Scientist: A single arginine stands out at this site, on a helix that runs into an acidic loop. The target is the omega subunit of DNA-directed RNA polymerase from Clostridia, and the binder is an antibody Fv.

Target sequence: MRQPSLDILMGKMESKYALVVAAAKRARLLTDGAETLINVTPNEANKPVSIALEEIAAGKINVESPKGGIK

Starting design: VH: DVQLQESGPSLVKPSQTLSLTCSVTGDSVTSQYWSWIRKFPGNRLEYMGFVSSSGSTLYNPSLKSRISITRDTSKNQYYLDLNSVTTEDTATYYCANAAGVYWGQGTLVTVSA VL: DIVLTQSPATLSVTPGNSVSLSCRASQSIDDFLHWYQQKSHESPRLLIKYVEIYNSGIPSRFSGSGSGTDFTLSINSVETEDFGMYFCQQSYEFIKTFGGGTKLEIK

A model of the two together, with the target as the first chain:
């Protein structure tokens, strides 16, 4: 059984999971009245999740990566 | 202790502008997003729009050409202007924060000739 | 536009019994669903935000569940003070929408 395949999967899962969590948390802040961290017009601000993802892509949000399950 | 209070006329004639004031105490009008919501006869609620901490606005598309939300930071108030009203604009109008935690008591505005 | 459909429109219950109120969204709104109570001559009162998170001071007999398009507000052992209107609201978009409401009344 190859260990590199498992390690790669765990890395992808951690990164993807952390991104989903960060986007959801940021979207809740935006819906609750936080200001955007990017230059987005009112029409482009109709979906908080989309803005949250754009903020993450622009490097405006720290995406916290959980450590792997290795202890 | 945040409190919101609506004020303005209770009767407005068709084609006029409905103008309401929300007075904010216990918080700054620049500290969060502030909204207007209305409740029609028959218990239908409509979110009208908000003004942000920086003064930016976003409006319900159904009202876009008629609605304006503004604020006065020195009086700690924000305002609703709804132009060209009809009897279909008769409703109870509420101010509230964006998170929906704080609401004014509501003010009934009747649009009638 | 995201449409929220609440059912039933009216729910008659004897105090002490438990009830569930339904809210269905026209598209997925993830967990961006909130519940309000409005009694006669009062302003709306936020009960539960983001499906299951209590607002401050809300009794534990209220609980929320669901995700995506189907959401439920449950009231365990209804008290006389609970009668009134219940609205769901989405915040998946910045311009929020409300359901048509469920009237909870004494049987």
């Amino acid at each position: 059984m190859r260990q590199p395949s498992l390690d790669i999967l765990m890395g992808k899962m951690e990164s993807k999971y952390a991104l989903v969590v960060a986007a959801a948390k940021r979207a809740r802040l935006l819906t609750d009245g936080a200001e955007t961290l990017i230059n987005v017009t009112p029409n482009e601000a109709n979906k908080p999740v989309s803005i949250a993802l754009e903020e993450i892509a622009a490097g405006k949000i720290n995406v916290e990566s959980p450590k792997g399950g290795i202890k | 202790d945040v409190q919101l209070q609506e004020s303005g006329p209770s009767l407005v004639k068709p084609s006029q502008t409905l103008s309401l004031t929300c007075s904010v105490t216990g918080d700054s009008v620049t500290s969060q997003y502030w909204s207007w919501i209305r409740k029609f006869p028959g218990n239908r609620l409509e979110y009208m729009g908000f003004v942000s901490s920086s003064g930016s606005t976003l409006y319900n598309p159904s009202l876009k050409s008629r609605i304006s939300i503004t604020r006065d930071t020195s009086k700690n108030q924000y305002y609703l202007d709804l132009n060209s009203v009809t009897t279909e604009d008769t409703a109870t109008y509420y101010c509230a924060n964006a998170a929906g935690v704080y609401w004014g008591q509501g003010t009934l505005v009747t649009v009638s000739a | 536009d995201i449409v929220l459909t609440q059912s039933p429109a009216t729910l008659s219950v004897t105090p002490g019994n438990s009830v569930s109120l339904s809210c269905r969204a026209s598209q997925s709104i993830d967990d961006f669903l909130h519940w309000y109570q409005q009694k006669s001559h009062e302003s709306p009162r936020l009960l539960i935000k983001y499906v299951e998170i209590y607002n401050s001071g809300i009794p534990s007999r209220f609980s929320g569940s669901g995700s995506g398009t189907d959401f439920t507000l449950s009231i365990n052992s209804v008290e006389t003070e609970d009668f009134g209107m219940y609205f769901c609201q989405q915040s998946y978009e910045f311009i929020k929408t409300f359901g048509g409401g469920t009237k909870l009344e004494i049987k």

Colleague: That residue is Arg28. Numbering is sequential along each chain, not by an antibody scheme; binder residues carry VH or VL, and the rest are the target's. However plausible they seem, these structures and binding effects are all computed, not measured.

Scientist: What does the first step, VH Tyr33 to Arg in CDR-H1, do?

Colleague: It is predicted to be tolerated, with affinity about level, so the baseline stays. The tyrosine lies against Gly33, Ala34 and Glu35, hydrogen bonding to Glu35 and the Ala34 backbone. Arginine keeps Gly33 and bonds to the backbones of Leu30 and Ala34. That new reach may offset lost contacts with Glu35 and, elsewhere, Thr31 and Pro42.

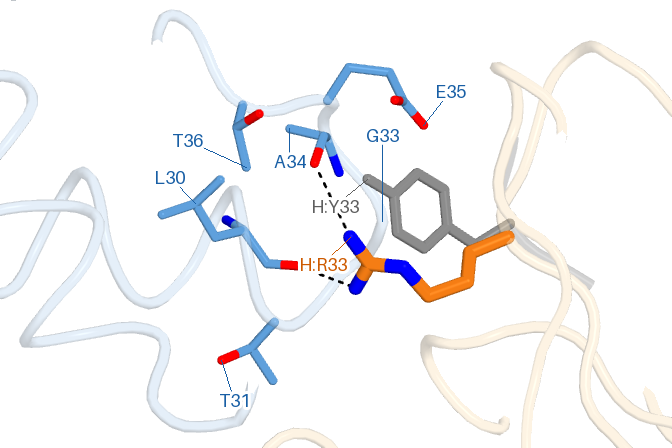
VH Tyr33 to Arg, with the old side chain gray, the new one orange and target residues, including Leu30, Ala34 and Glu35, blue. Here and below, any dashes link polar atoms that lie close in one sampled model; some don't hold up in repeat predictions, and the text doesn't count them.

Scientist: And VH Ser53 to Arg, in CDR-H2?

Colleague: Predicted affinity decreases. Both residues touch Glu35 and bond to it through their own backbone, and arginine adds a hydrogen bond to the Gly33 backbone. The contacts don't explain the decline.

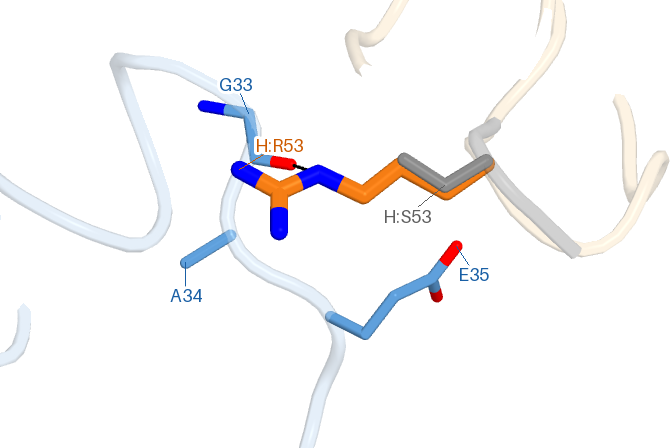
VH Ser53 to Arg beside Gly33, Ala34 and Glu35.

Scientist: What about VL Tyr50 to Trp, in CDR-L2?

Colleague: That is predicted to be severely damaging. Tyrosine rests against Arg28 and Asp32, hydrogen bonding to Asp32 and the Arg28 backbone. The variant cannot be placed reliably, but tryptophan is larger and lacks the hydroxyl, so it probably fits this polar spot poorly.

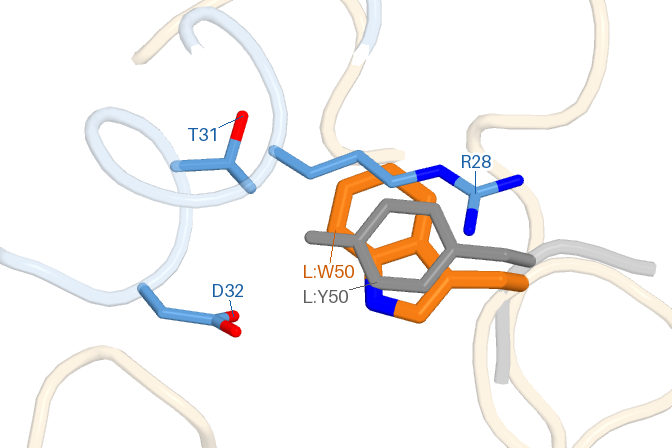
VL Tyr50 to Trp near Arg28, Thr31 and Asp32.

Scientist: Suppose CDR-L3 takes both VL Glu93 to Pro and VL Phe94 to Ser.

Colleague: The result is expected to be a much weaker binder. VL Glu93 only grazes Lys47 and Pro48, whereas VL Phe94 nestles among Leu30, Asn46, Lys47, Pro48 and Ile51. No dependable pose emerges afterward. Serine may leave that largely nonpolar patch uncovered, or proline may distort the loop; this step cannot separate them.

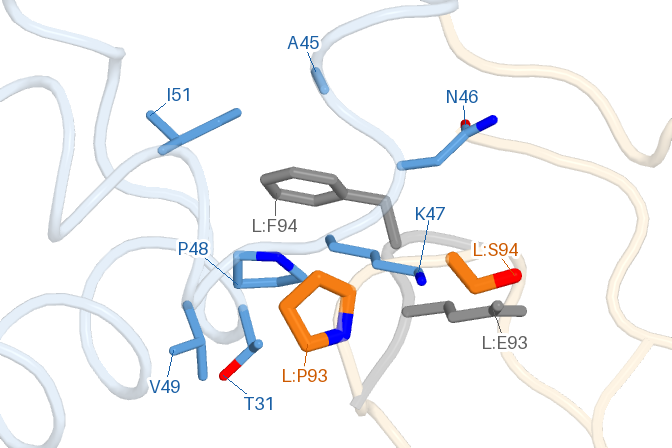
VL Glu93 to Pro and VL Phe94 to Ser, laid onto the earlier pose near Lys47, Pro48 and Ile51.

Scientist: How does VL Ser91 to Gln fare in the same loop?

Colleague: It lowers predicted affinity. Serine touches Thr31; glutamine does too, adding hydrogen bonds to Thr31 and Asp32. Meanwhile VH Leu58 shifts from Pro42 to Ala45 and Asn46. Accommodating the longer side chain may cost more than those bonds repay.

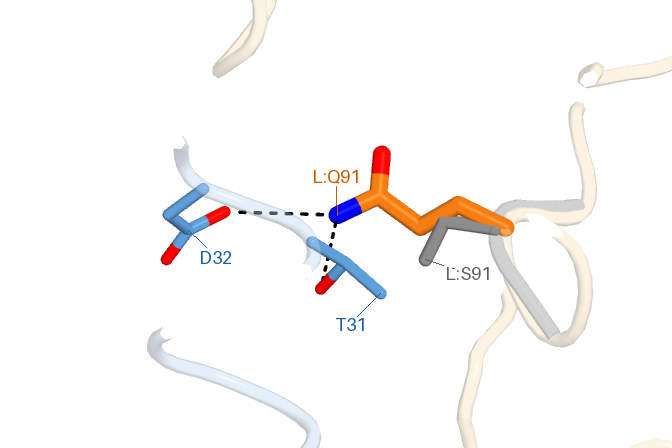
VL Ser91 to Gln with Thr31 and Asp32.

Scientist: What if VH Tyr33 to Arg and VH Ser53 to Arg come together?

Colleague: Predicted affinity increases, and the pair becomes the baseline. VH Arg33 again trades the tyrosine's Glu35 contacts for a bond to the Leu30 backbone, while VH Arg53 holds Glu35 as serine does. VL Phe32 and VL Ser91 lose their packing against Thr31. Positive charge plausibly suits this acidic stretch, but neither change helps alone, and the contacts don't show why they help together.

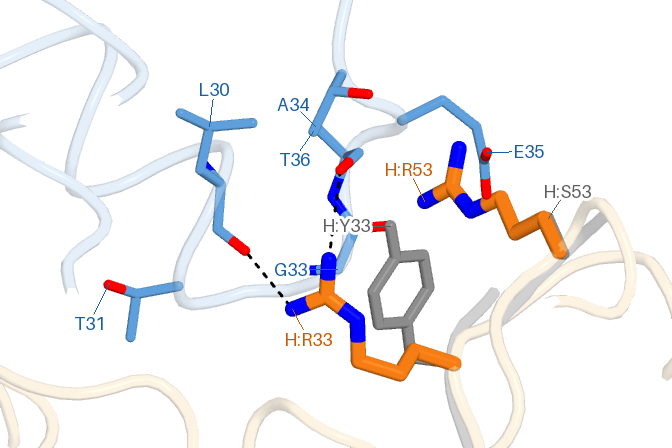
VH Tyr33 to Arg and VH Ser53 to Arg around Leu30, Gly33, Ala34 and Glu35.

Scientist: From there, what does VL Phe32 to Asn do in CDR-L1?

Colleague: A weaker binder is expected. The ring covers Ala27, Arg28 and Val49, whereas asparagine finds no lasting contact. A small polar group seems a poor substitute on this mostly hydrocarbon surface.

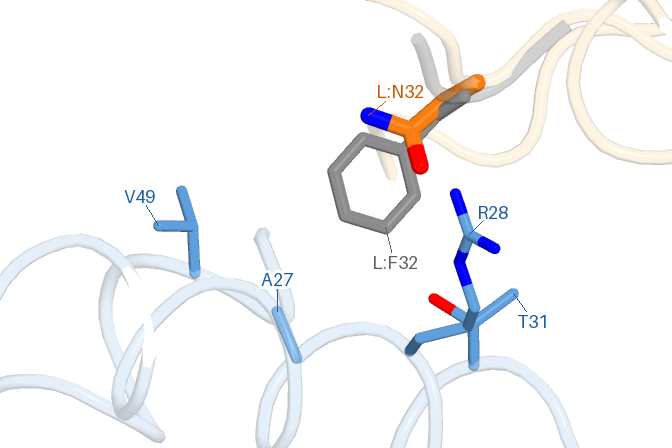
VL Phe32 to Asn facing Ala27, Arg28, Thr31 and Val49.

Scientist: And nearby, VL Asp30 to Tyr?

Colleague: The change is predicted to be damaging. Aspartate just brushes Val49, and tyrosine settles on nothing in the target. CDR-L3 gains contacts with Val49 and Asn46, so the loss has no evident explanation at the interface.

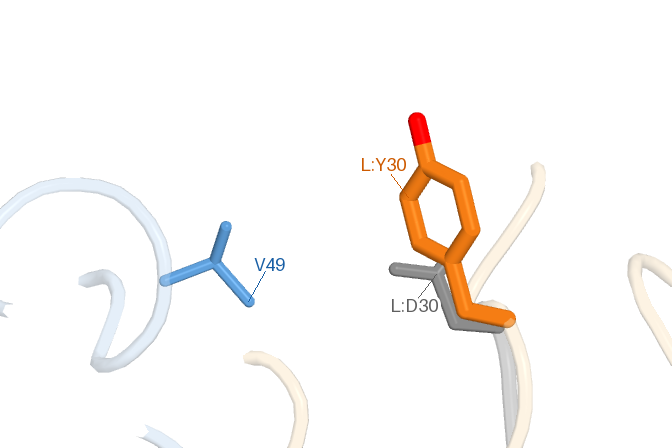
VL Asp30 to Tyr near Val49.

Scientist: What happens with VH Phe50 to Asn, in CDR-H2?

Colleague: It is predicted to be advantageous and joins the baseline. Neither residue has a persistent target contact, so the effect is presumably indirect. VL Phe32 and VL Ser91 regain Thr31, and VL Ile95 meets Glu44, although VH Arg33 loses its bonds to the target backbone and VH Ser54 loses a bond to Glu35. Removing the ring may let the Fv settle differently.

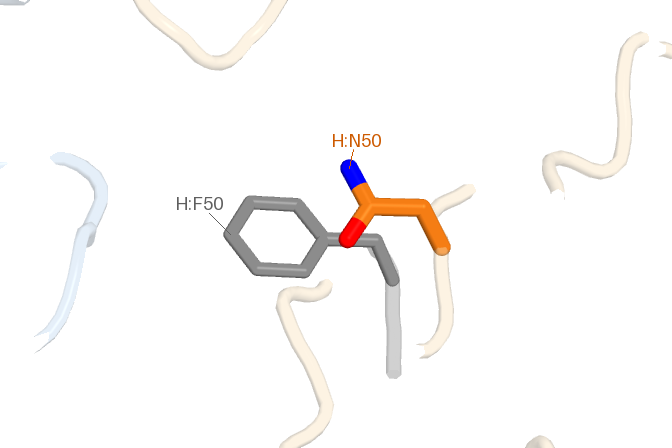
VH Phe50 to Asn, with no target residue close enough to draw.

Scientist: How about VH Ala99 to Phe, in CDR-H3?

Colleague: Predicted affinity decreases sharply. Either side chain touches Asp32, but a large ring is probably an awkward neighbor for that carboxylate. Contacts appear at Pro42, Asn43 and Asn46, while packing against Glu44 and the bond from VL Lys96 to the Thr31 backbone disappear.

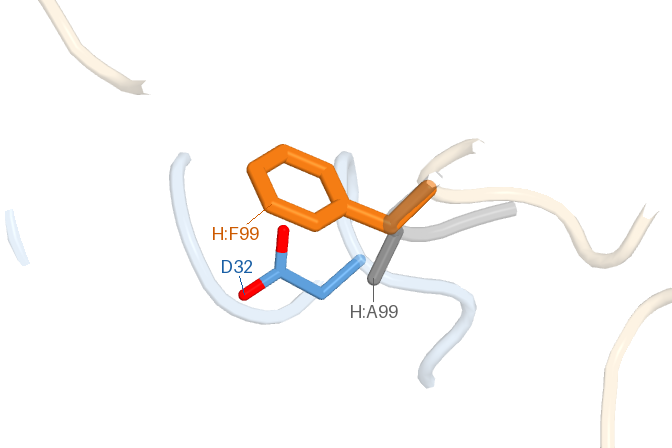
VH Ala99 to Phe beside Asp32.

Scientist: What comes of VL Ser91 to Asp?

Colleague: This variant is expected to be a far weaker binder. In the current baseline, serine hydrogen bonds to Thr31 through both backbone and side chain. Aspartate still touches Thr31 but loses those bonds and brings negative charge close to Asp32. Those costs likely outweigh a new salt bridge from VL Lys49 to Asp32. Since glutamine also loses here, size may matter as well as charge.

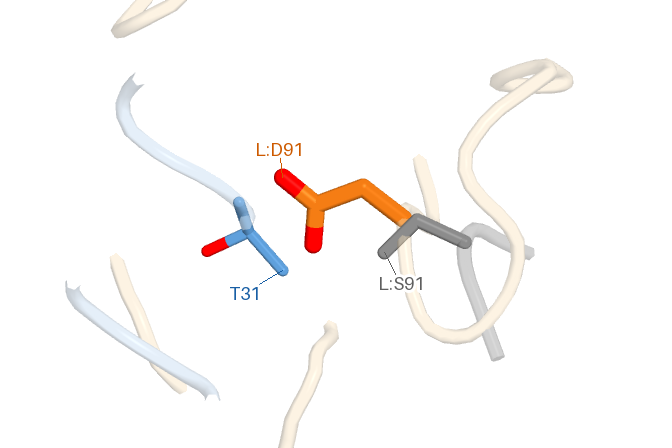
VL Ser91 to Asp next to Thr31.

Scientist: And VL Phe94 to Ile?

Colleague: It is predicted to be highly damaging. The ring now spans Leu30, Pro42, Asn46, Lys47, Pro48 and Ile51, and with isoleucine the model finds no trustworthy arrangement. Hydrophobicity alone appears insufficient; the patch may need a broad, flat side chain.

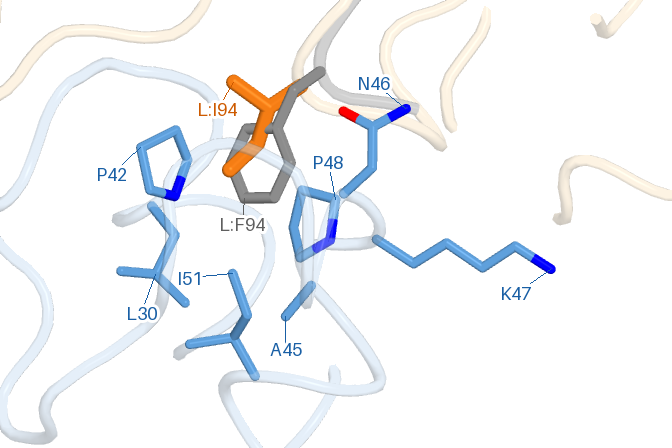
VL Phe94 to Ile among Leu30, Pro42, Pro48 and Ile51.

Scientist: What does VL Phe32 to Asp do?

Colleague: There is a large decrease in predicted affinity. Packing against Ala27, Arg28, Thr31 and Val49 vanishes, with no stable contact in return. Neighboring VL Asp31 also loses its salt bridge to Arg28, which may help explain the size of the drop.

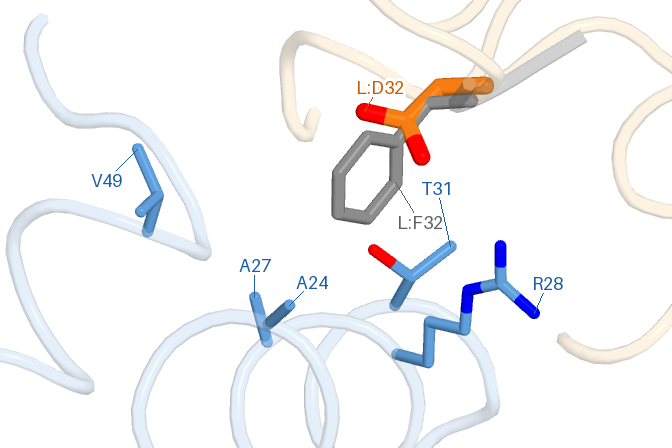
VL Phe32 to Asp opposite Ala27, Arg28, Thr31 and Val49.

Scientist: Take VH Ser54 to Ala with VH Leu58 to Glu, both in CDR-H2.

Colleague: Together they are expected to give a much weaker binder. Beforehand, the VH Ser54 backbone bonds to Glu35 and VH Leu58 leans on Asn43; afterward, the pose is too uncertain to read. Glutamate might be repelled by Glu44, or the serine hydroxyl might matter, but neither change is isolated.

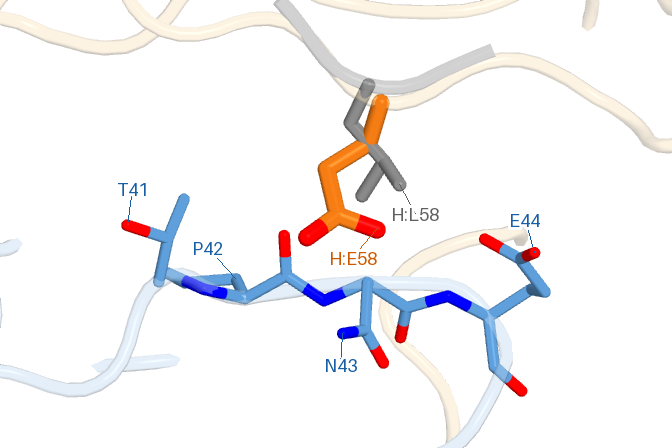
VH Leu58 to Glu, laid onto the earlier pose near Pro42, Asn43 and Glu44.

Scientist: What about VH Gly100 to Leu, in CDR-H3?

Colleague: A stronger binder is expected, and the change is carried forward. Neither residue keeps contact with the target, yet VH Arg33 gains a salt bridge to Glu35, and VL Lys96 adds a hydrogen bond to Thr31. Replacing flexible glycine may steady the loop and help position those groups.

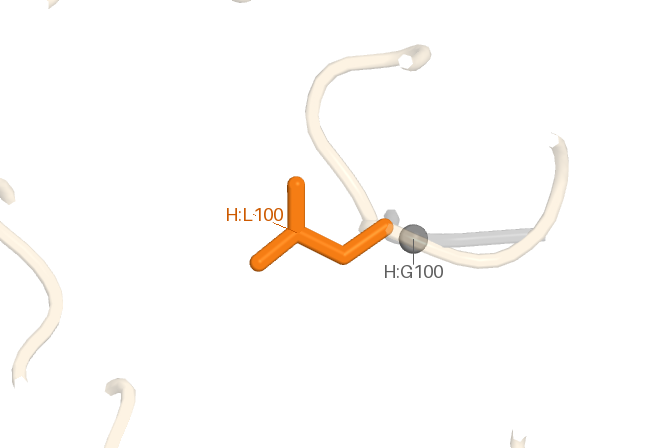
VH Gly100 to Leu, with no target residue near enough to show.

Scientist: And VL Phe32 to Asp on this baseline?

Colleague: Predicted affinity again decreases steeply. Aspartate now forms a salt bridge with Arg28, but VL Asp31 loses its own. The ring's packing is gone, as is that of VL Ser91 on Thr31 and VL Tyr92 on Lys47. Swapping one charge pair for another apparently cannot replace the aromatic surface.

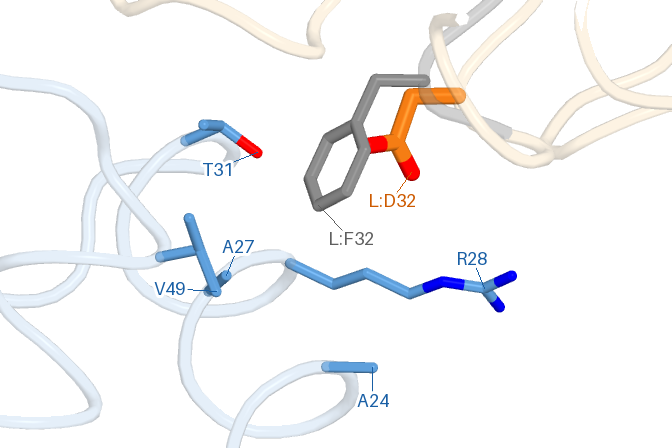
VL Phe32 to Asp with Ala24, Ala27, Arg28, Thr31 and Val49.

Scientist: Which design is best overall?

Colleague: The one combining VH Tyr33 to Arg, VH Phe50 to Asn, VH Ser53 to Arg and VH Gly100 to Leu, with VL unchanged. It is expected to be a far stronger binder than the start, and its interface is modelled with confidence.

Final design: VH: DVQLQESGPSLVKPSQTLSLTCSVTGDSVTSQRWSWIRKFPGNRLEYMGNVSRSGSTLYNPSLKSRISITRDTSKNQYYLDLNSVTTEDTATYYCANAALVYWGQGTLVTVSA VL: DIVLTQSPATLSVTPGNSVSLSCRASQSIDDFLHWYQQKSHESPRLLIKYVEIYNSGIPSRFSGSGSGTDFTLSINSVETEDFGMYFCQQSYEFIKTFGGGTKLEIK

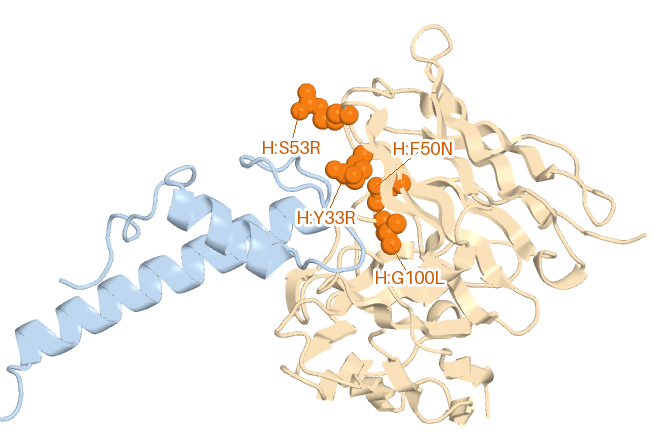
The whole final complex, with the target pale blue, the binder pale orange and side chains that differ from the start as orange spheres.

Scientist: So what does this target want from a binder?

Colleague: The predictions favor aromatic anchors: VL Phe32 over Ala27, Arg28 and Val49, VL Phe94 against Leu30, Pro48 and Ile51, and VL Tyr50 bonding to Arg28 and Asp32. Around them, VL Asp31 pairs with Arg28 and VL Lys96 holds Thr31. Near Thr31 and Asp32 they favor small residues, VL Ser91 and VH Ala99, and near Glu35, VH Arg33 and VH Arg53 as a pair. VH Asn50 and VH Leu100 appear to help from behind the contact surface.

They disfavor replacing the VL anchors, even with other hydrophobic residues, enlarging the small positions, or putting an acid beside Asp32. An added hydrogen bond or salt bridge is not by itself a sign of higher predicted affinity.